# Tuning a minibinder against an IraD/Gp25-like domain

The binder covers a mixed surface on its target, a bacterial IraD/Gp25-like domain-containing protein. Strands bearing aromatic and aliphatic side chains lie beside helices that mix leucines with charged residues, and loops complete the site.

Target sequence: MTVHTWLGRGLRFPVRPDSSGAIGALSGLELVRQSIEAILDTEPGERVMLPAFGCGLRRYLMAPNTVTTRAALREAVTLALGQWEPRISVTNVAVTPGEDPSLVWIEIAYVLLADLRPDNLVYPFYLR

Starting binder, a helical miniprotein of 63 residues: QLSEAEAEEVEYLLREAIREIGIGSPQRKFRPAMERIARRFGLSAWEVYRYFRGVRLAMELEQ

Modelled complex:
Amino acid sequence: MTVHTWLGRGLRFPVRPDSSGAIGALSGLELVRQSIEAILDTEPGERVMLPAFGCGLRRYLMAPNTVTTRAALREAVTLALGQWEPRISVTNVAVTPGEDPSLVWIEIAYVLLADLRPDNLVYPFYLR
Amino acid sequence: QLSEAEAEEVEYLLREAIREIGIGSPQRKFRPAMERIARRFGLSAWEVYRYFRGVRLAMELEQ
Repeated sequence: MTVHTWLGRGLRFPVRPDSSGAIGALSGLELVRQSIEAILDTEPGERVMLPAFGCGLRRYLMAPNTVTTRAALREAVTLALGQWEPRISVTNVAVTPGEDPSLVWIEIAYVLLADLRPDNLVYPFYLR
Repeated sequence: QLSEAEAEEVEYLLREAIREIGIGSPQRKFRPAMERIARRFGLSAWEVYRYFRGVRLAMELEQ
């Protein structure tokens, strides 16, 4: 059995061979979460095969942590997810300041279109 | 970088938070725990979020 250590720091992630159906259902939900994160993590141009892919959040690096910046982040996230993740319908995007003055939390509420299940993801982003 | 012992403690604290709040809860409910762990271990919220994602997935697969 291969033990995956998340970030190489002793976290264990055992692969369970006991339920391909349950693993499949979890994989579908987790694949959507991973896709959302990949869209947010990616600048357009980073993917050779799909240069338009991404959200472009890094253009806000060094921007002040203001209502205007957070509104721009909210709009960028909403547009990118609508464009690149067809398995969801985004119901709300909220960008709120964290405890660190340079941190924002991007909260995304969405519905999985396959079964109308609501889900939610928070994504930390440092402006500085 | 965290030592191996510190990484295990971060995983333990994240597992406790997920058990207490509920594995199916909206991720925003975990924000205060992630920020506390970031402060305690000198990590960015980004690093703690990465640990959280892995730990939550592991716990989902264990059910």

All structures and outcomes here are computed, and none is measured. Each variant is made from, and compared with, the best design so far, called the parent. Changes always refer to binder residues. The starting design has no reliably predicted placement on the target, so its contacts cannot be assigned.

## 1. Arg53Pro

Proline replaces Arg53 in helix 3, whose partners are unknown. For the binder carrying Arg53Pro, predicted association is disfavored relative to the parent. Placement remains uncertain, but proline lacks a backbone amide hydrogen and may disrupt the helix.

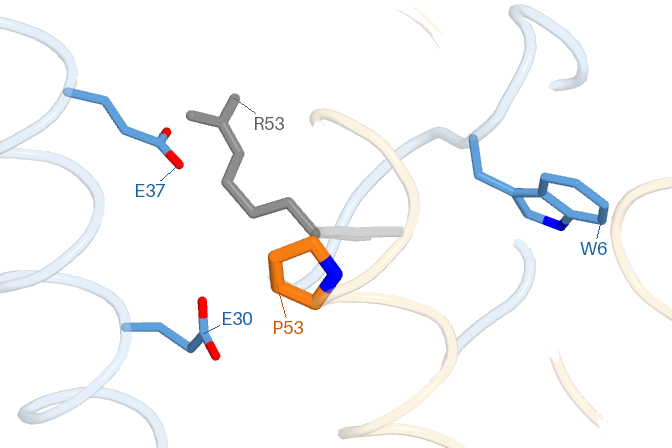
Arg53Pro, with the old side chain in gray, the new in orange, and target Trp6, Glu30 and Glu37 in blue. In every panel, a dashed line is a polar contact in that particular model; a bond that most other predictions lack is treated as absent in the text.

## 2. Glu4Tyr

Glu4, early in helix 1 and without assigned contacts, becomes aromatic. With Glu4Tyr, the modelled complex is about as strong as before. The binder still finds no definite position, and the parent is kept.

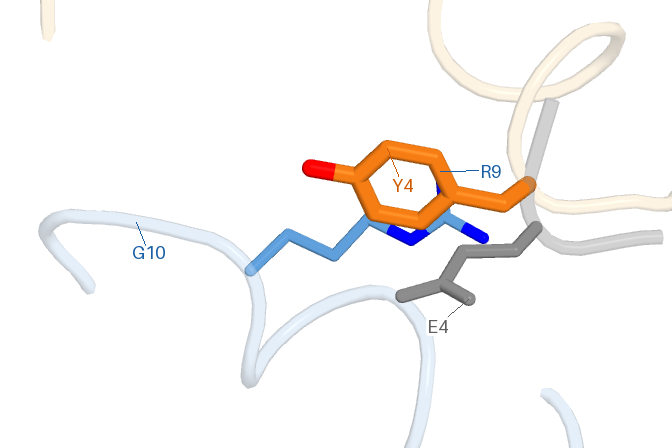
Glu4Tyr with target Arg9 and Gly10.

## 3. Leu57Arg

This change puts a positive charge in place of hydrophobic Leu57 in helix 3. Swap in Leu57Arg and the binder is predicted to bind much like the parent. No trustworthy contacts emerge, and the change is dropped.

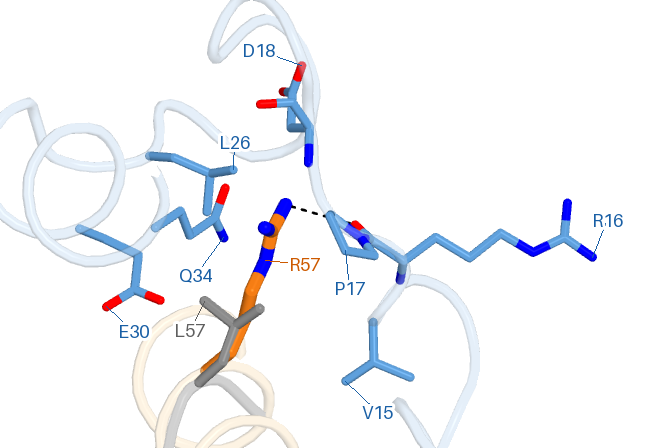
Leu57Arg with target residues including Leu26, Glu30 and Gln34.

## 4. Glu8Thr

Glu8 in helix 1, with no known partner, becomes a small, neutral threonine. Predicted association for this variant is on par with the parent. Thr8 makes no consistent contact with the target, which may be why it matters so little.

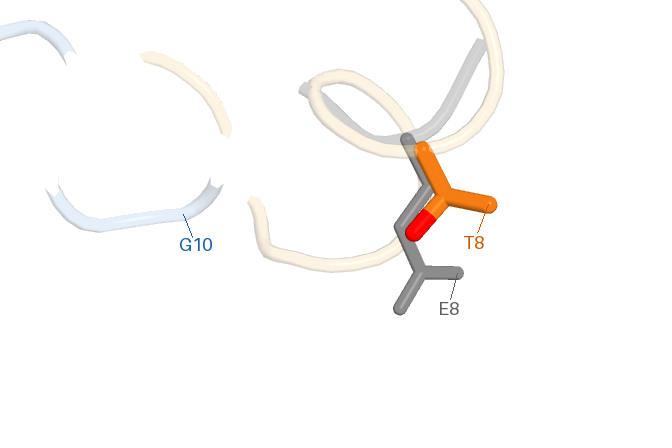
Glu8Thr with target Gly10.

## 5. Pro26Thr

Threonine replaces Pro26 in the loop before helix 2. After this change, the computed strength of the complex stays about level. Removing proline usually frees the backbone, but the docking is still unresolved.

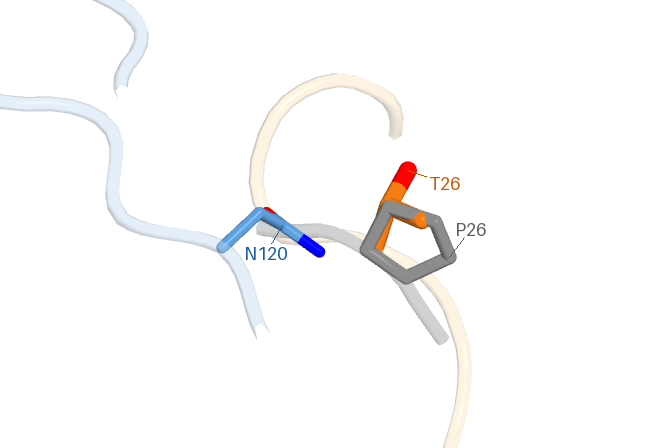
Pro26Thr with target Asn120.

## 6. Gln27Tyr/Arg28Ser

The start of helix 2 gains a ring and loses a positive charge, at positions with undefined contacts. Swap in this pair and the design ends up a weaker predicted binder. No dependable structure explains the loss, and neither change can be blamed alone.

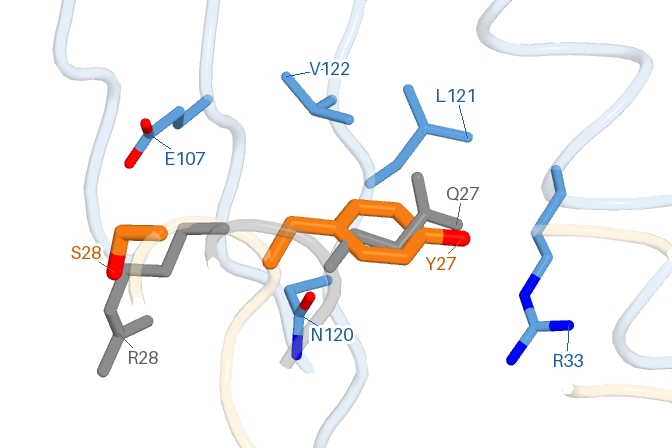
Gln27Tyr/Arg28Ser with target Arg33, Glu107, Asn120, Leu121 and Val122.

## 7. Leu57Ile

Leu57 becomes its isomer, which branches closer to the backbone. For the binder carrying Leu57Ile, expected association roughly matches the parent's. Reshaping this hydrophobic side chain does not settle the binder's position.

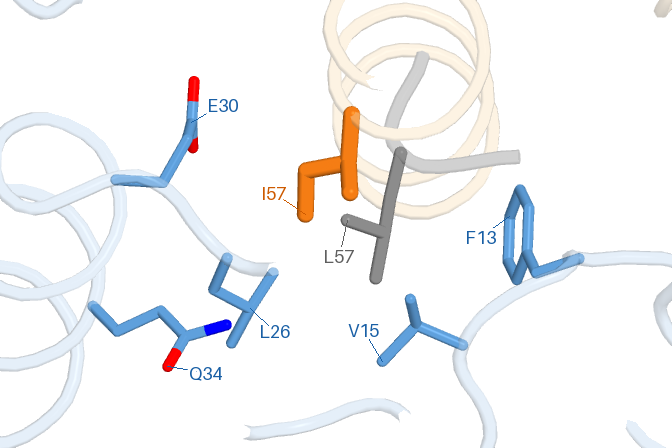
Leu57Ile with target residues including Phe13, Leu26 and Glu30.

## 8. Val55Ser/Glu60Ile

In helix 3, Val55 turns polar and Glu60 turns hydrophobic; neither has established partners. Owing to these changes, the modelled complex weakens. With the placement still in doubt, contacts cannot say why.

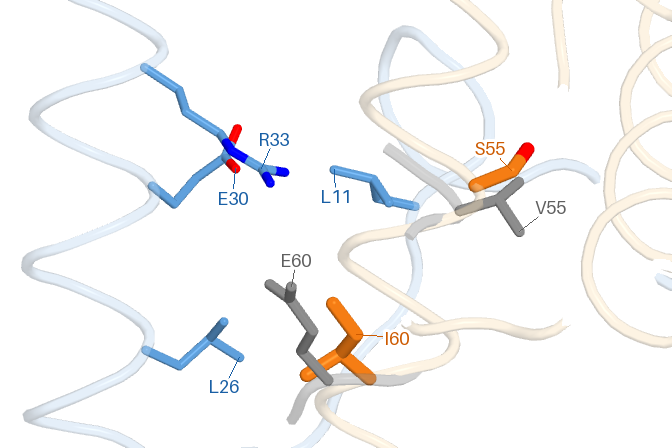
Val55Ser/Glu60Ile with target Leu11, Leu26, Glu30 and Arg33.

## 9. Arg31Lys/Ala45Glu

Lysine keeps the charge of Arg31 in helix 2, while Ala45 in helix 3 becomes larger and acidic. Swap in both and the binder is predicted to bind more weakly. Contacts are unreliable before and after, and the two effects cannot be separated.

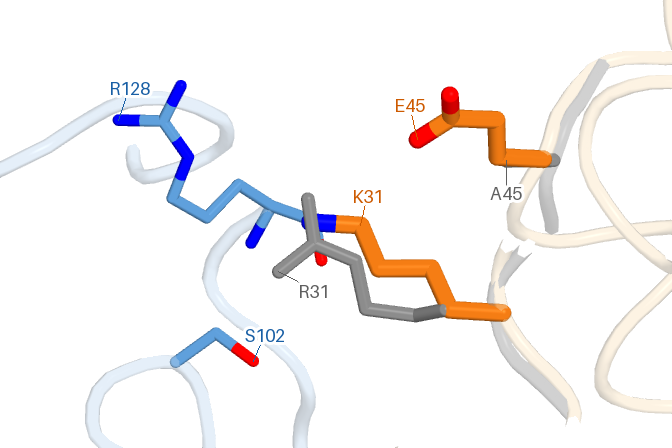
Arg31Lys/Ala45Glu with target Ser102 and Arg128, the parent overlaid on the variant's pose.

## 10. Leu61Arg

Leu61, near the end of helix 3 and without known partners, becomes charged. The variant's computed association is comparable to the parent's. It has no clear binding arrangement either, so the starting design remains the parent.

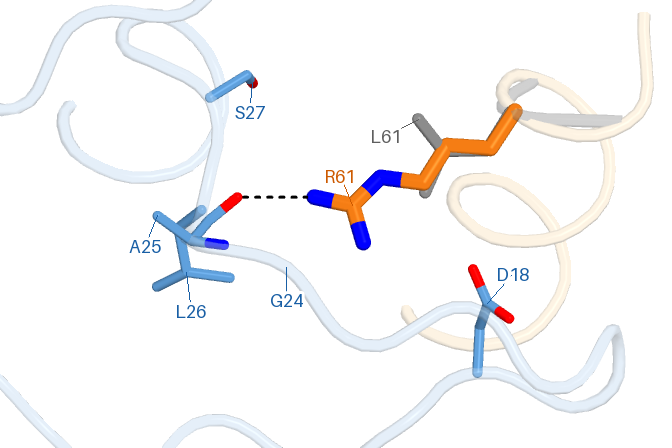
Leu61Arg with target residues including Asp18, Leu26 and Ser27, the parent overlaid on the variant's pose.

## 11. Arg31Trp

A bulky, rigid indole replaces the flexible side chain of Arg31. Owing to Arg31Trp, the complex is predicted to weaken. The ring may be hard to accommodate, though the structure is too uncertain to show this.

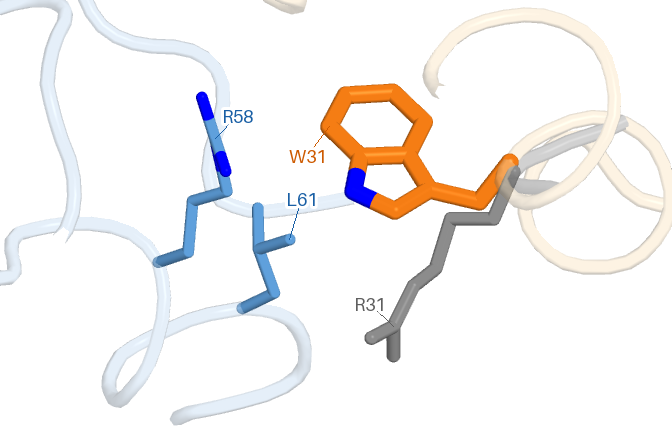
Arg31Trp with target Arg58 and Leu61, the parent overlaid on the variant's pose.

## 12. Trp46Gly/Tyr49Met

Helix 3 gives up two aromatic side chains whose contacts are undetermined. Swap in Trp46Gly/Tyr49Met and predicted binding ends up much like the parent's. Because neither design docks convincingly, the tie says little about what these rings could do in a formed interface.

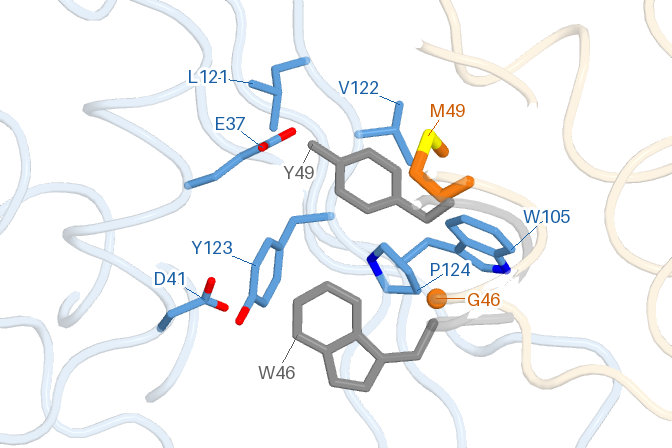
Trp46Gly/Tyr49Met with target residues including Glu37, Tyr123 and Pro124.

## 13. Arg31Ile

Arg31, still without assigned partners, becomes a compact, branched hydrophobic residue. For the binder carrying Arg31Ile, predicted association is strongly favored over the parent.

The binder now takes a well-defined position, with Ile31 resting against Trp105 and Val122 on the target's strands. This nonpolar patch probably suits isoleucine because covering it buries no charge. Tryptophan fared worse in variant 11, so size and shape seem to matter as well as hydrophobicity. This variant becomes the parent.

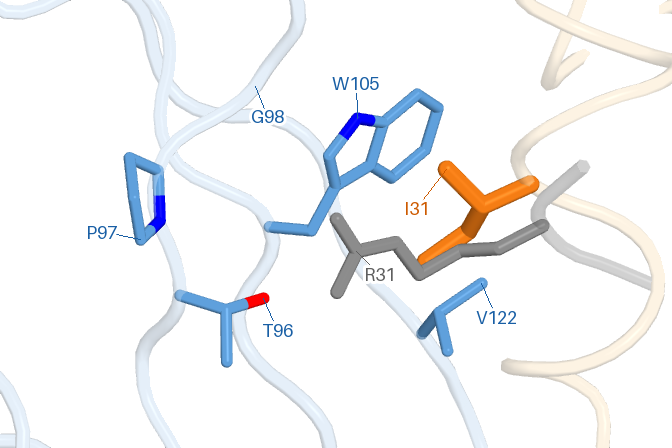
Arg31Ile with target residues including Gly98, Trp105 and Val122.

## 14. Ile31Glu/Glu35Ile

Two side chains in helix 2 trade places. In the parent, Ile31 touches target Trp105 and Val122. Glu35 lies against target Glu99 and Trp105, hydrogen bonding to Trp105 and to the Glu99 backbone despite the nearby like charge. Owing to the exchange, the modelled complex weakens sharply.

The defined placement disappears although the binder's composition is unchanged. A carboxylate facing the nonpolar patch is a plausible cause, as is the loss of Glu35's hydrogen bonds, and this variant cannot distinguish them.

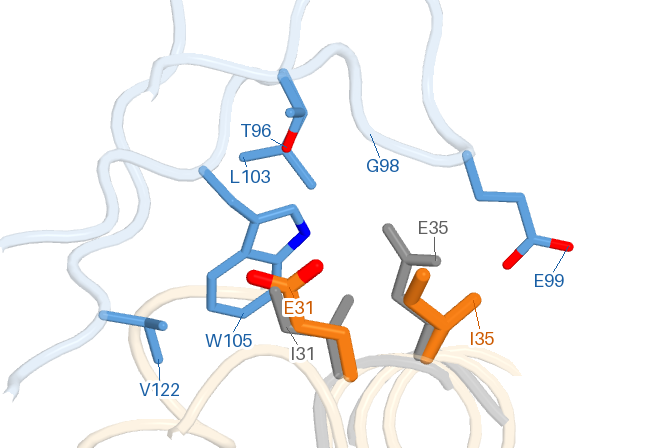
Ile31Glu/Glu35Ile overlaid on the parent's pose, with target residues including Glu99, Trp105 and Val122.

## 15. Leu57Tyr

Tyrosine replaces Leu57, which in this parent contacts target Phe13, Leu26 and Glu30. Swap in Leu57Tyr and the design ends up a stronger predicted binder.

Tyr57 keeps target Leu26 and Glu30 but loses Phe13, and binder Trp46 leaves target Pro124. A ring with a polar tip may suit this partly nonpolar, partly charged spot, but the contacts alone do not explain the gain. Leu57Tyr joins Arg31Ile in the parent.

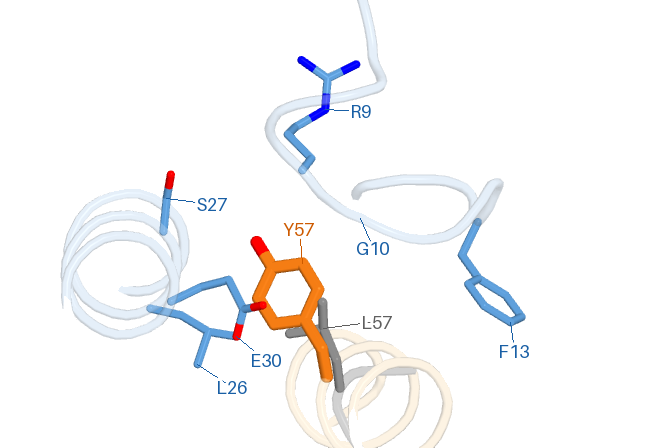
Leu57Tyr with target residues including Phe13, Leu26 and Glu30.

## 16. Tyr57Gln/Leu61Tyr

Both replaced residues lean on target Leu26, and Tyr57 also touches target Glu30. For the binder carrying this pair, computed association is less favorable than the parent's.

The binder shifts, leaving Gln57 against target Glu30 and Tyr61 against target Ile23. Binder Arg28 loses its salt bridge to target Glu107, binder Trp46 moves from target Tyr126 to Pro124, and binder Arg53 draws away from the like charge of target Arg33. Lost packing on Leu26 and the broken salt bridge may account for the decline, though neither change is tested alone.

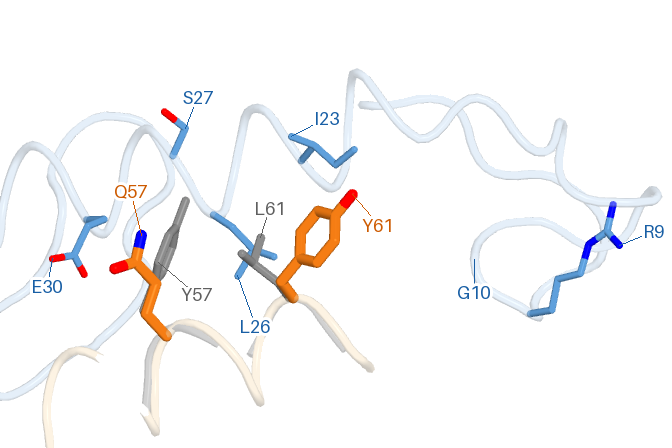
Tyr57Gln/Leu61Tyr with target residues including Ile23, Leu26 and Glu30.

## 17. Arg53Tyr

Arg53 forms salt bridges with target Glu30 and Glu37 while lying against the similarly charged target Arg33. With tyrosine in its place, the predicted complex weakens.

Tyr53 touches Glu30 and Arg33 but cannot form salt bridges, and binder Arg56 also loses its bridge to target Asp119. Attraction to the glutamates apparently outweighs repulsion from Arg33, and the parent keeps its arginine.

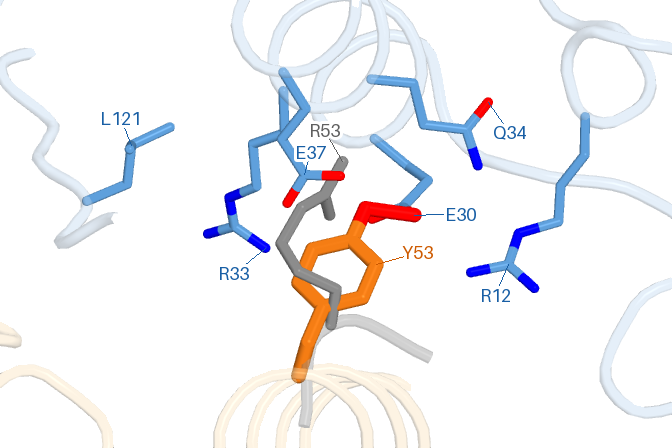
Arg53Tyr with target residues including Glu30, Arg33 and Glu37.

## 18. Gln27Ala/Arg56Lys

Gln27 lies along target Asn120, Leu121 and Val122, with its backbone hydrogen bonded to Asn120. Arg56 sits near target Arg33, pairs with target Asp119 and hydrogen bonds to the Asn120 backbone. Swap in the two shorter residues and the binder is expected to bind more strongly.

Ala27 retains the backbone hydrogen bond and the packing against Leu121 and Val122. Lys56 remains near Arg33 without arginine's polar bonds, and binder Trp46 loses contact with target Tyr126. These losses do not explain an improvement, and neither change can take the credit alone. Both are carried forward.

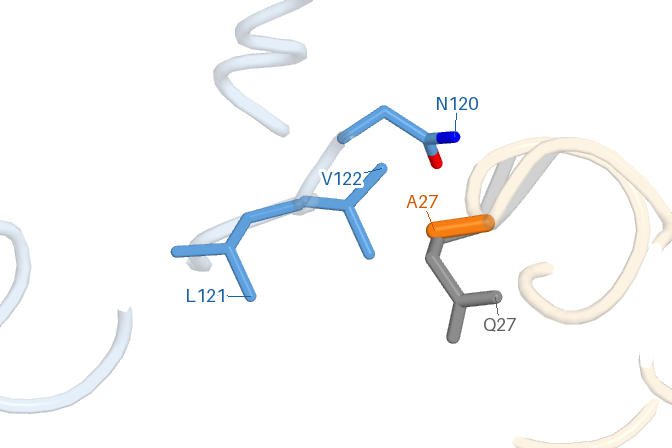
Gln27Ala with target Asn120, Leu121 and Val122.

## 19. Tyr57Leu

Tyr57, now touching target Leu7, Leu26 and Glu30, reverts to leucine. For the binder carrying Tyr57Leu, predicted association is on par with the parent.

The binder shifts, and Leu57 touches only Glu30, so the contacts do not account for the tie. Tyrosine's advantage in variant 15 may depend on the surrounding sequence and placement. The parent is retained.

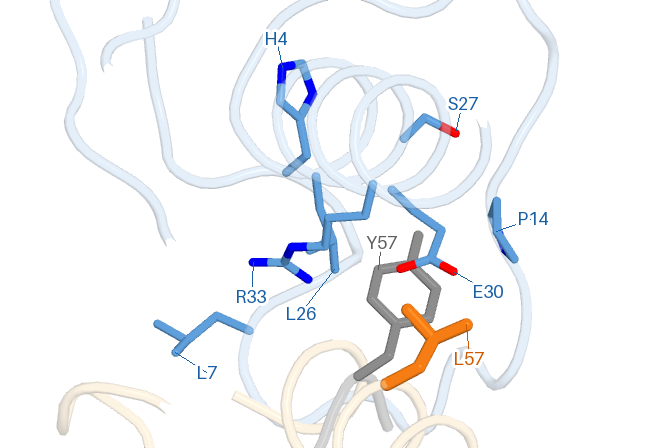
Tyr57Leu with target residues including Leu7, Leu26 and Glu30.

## The resulting design

The best design is variant 18, which carries Gln27Ala/Arg31Ile/Arg56Lys/Leu57Tyr. Its interface is modelled with confidence, and it is predicted to bind far better than the start.

Final sequence: QLSEAEAEEVEYLLREAIREIGIGSPARKFIPAMERIARRFGLSAWEVYRYFRGVKYAMELEQ

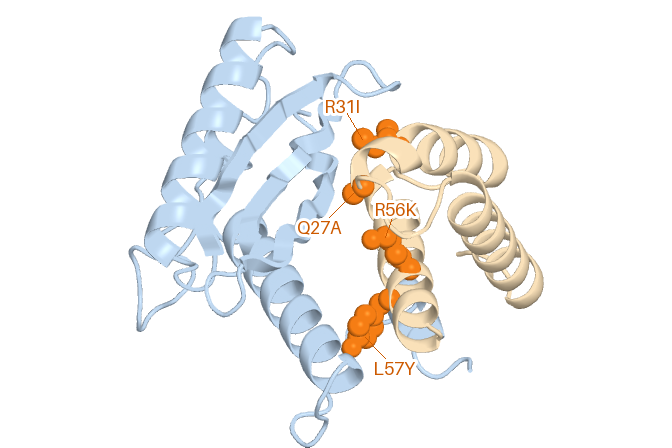
The whole final complex, with the target in pale blue, the binder in pale orange and side chains that differ from the start as orange spheres.

## What this target wants from a binder

Above all, the predictions favor a compact hydrophobic side chain at binder position 31, where isoleucine covers target Trp105 and Val122. Nearby, binder Met34 and Glu35 also engage Trp105, while Arg28 and Arg39 form salt bridges with target Glu107 and Glu99, respectively. Alanine suffices at position 27, where the hydrogen bond comes from the backbone.

In helix 3, small Ala45 nestles among target Leu103, Trp105, Pro124 and Tyr126, and Tyr49 meets target Tyr123 and Pro124 while hydrogen bonding to Glu37. These roles, like those around position 31, come from the final model and are not isolated by single changes.

Against the target's helices, the predictions favor arginine at binder position 53, reaching target Glu30 and Glu37. They also appear to favor hydrophobic cover for target Leu26, supplied by Leu61 and Tyr57, although leucine at 57 does about as well in the final sequence. Binder Glu60 adds a salt bridge to target Arg33.

The predictions disfavor arginine or tryptophan at 31 and proline or tyrosine at 53. They also disfavor the pairs Gln27Tyr/Arg28Ser, Val55Ser/Glu60Ile, Arg31Lys/Ala45Glu and Tyr57Gln/Leu61Tyr, and most strongly the exchange of Ile31 with Glu35.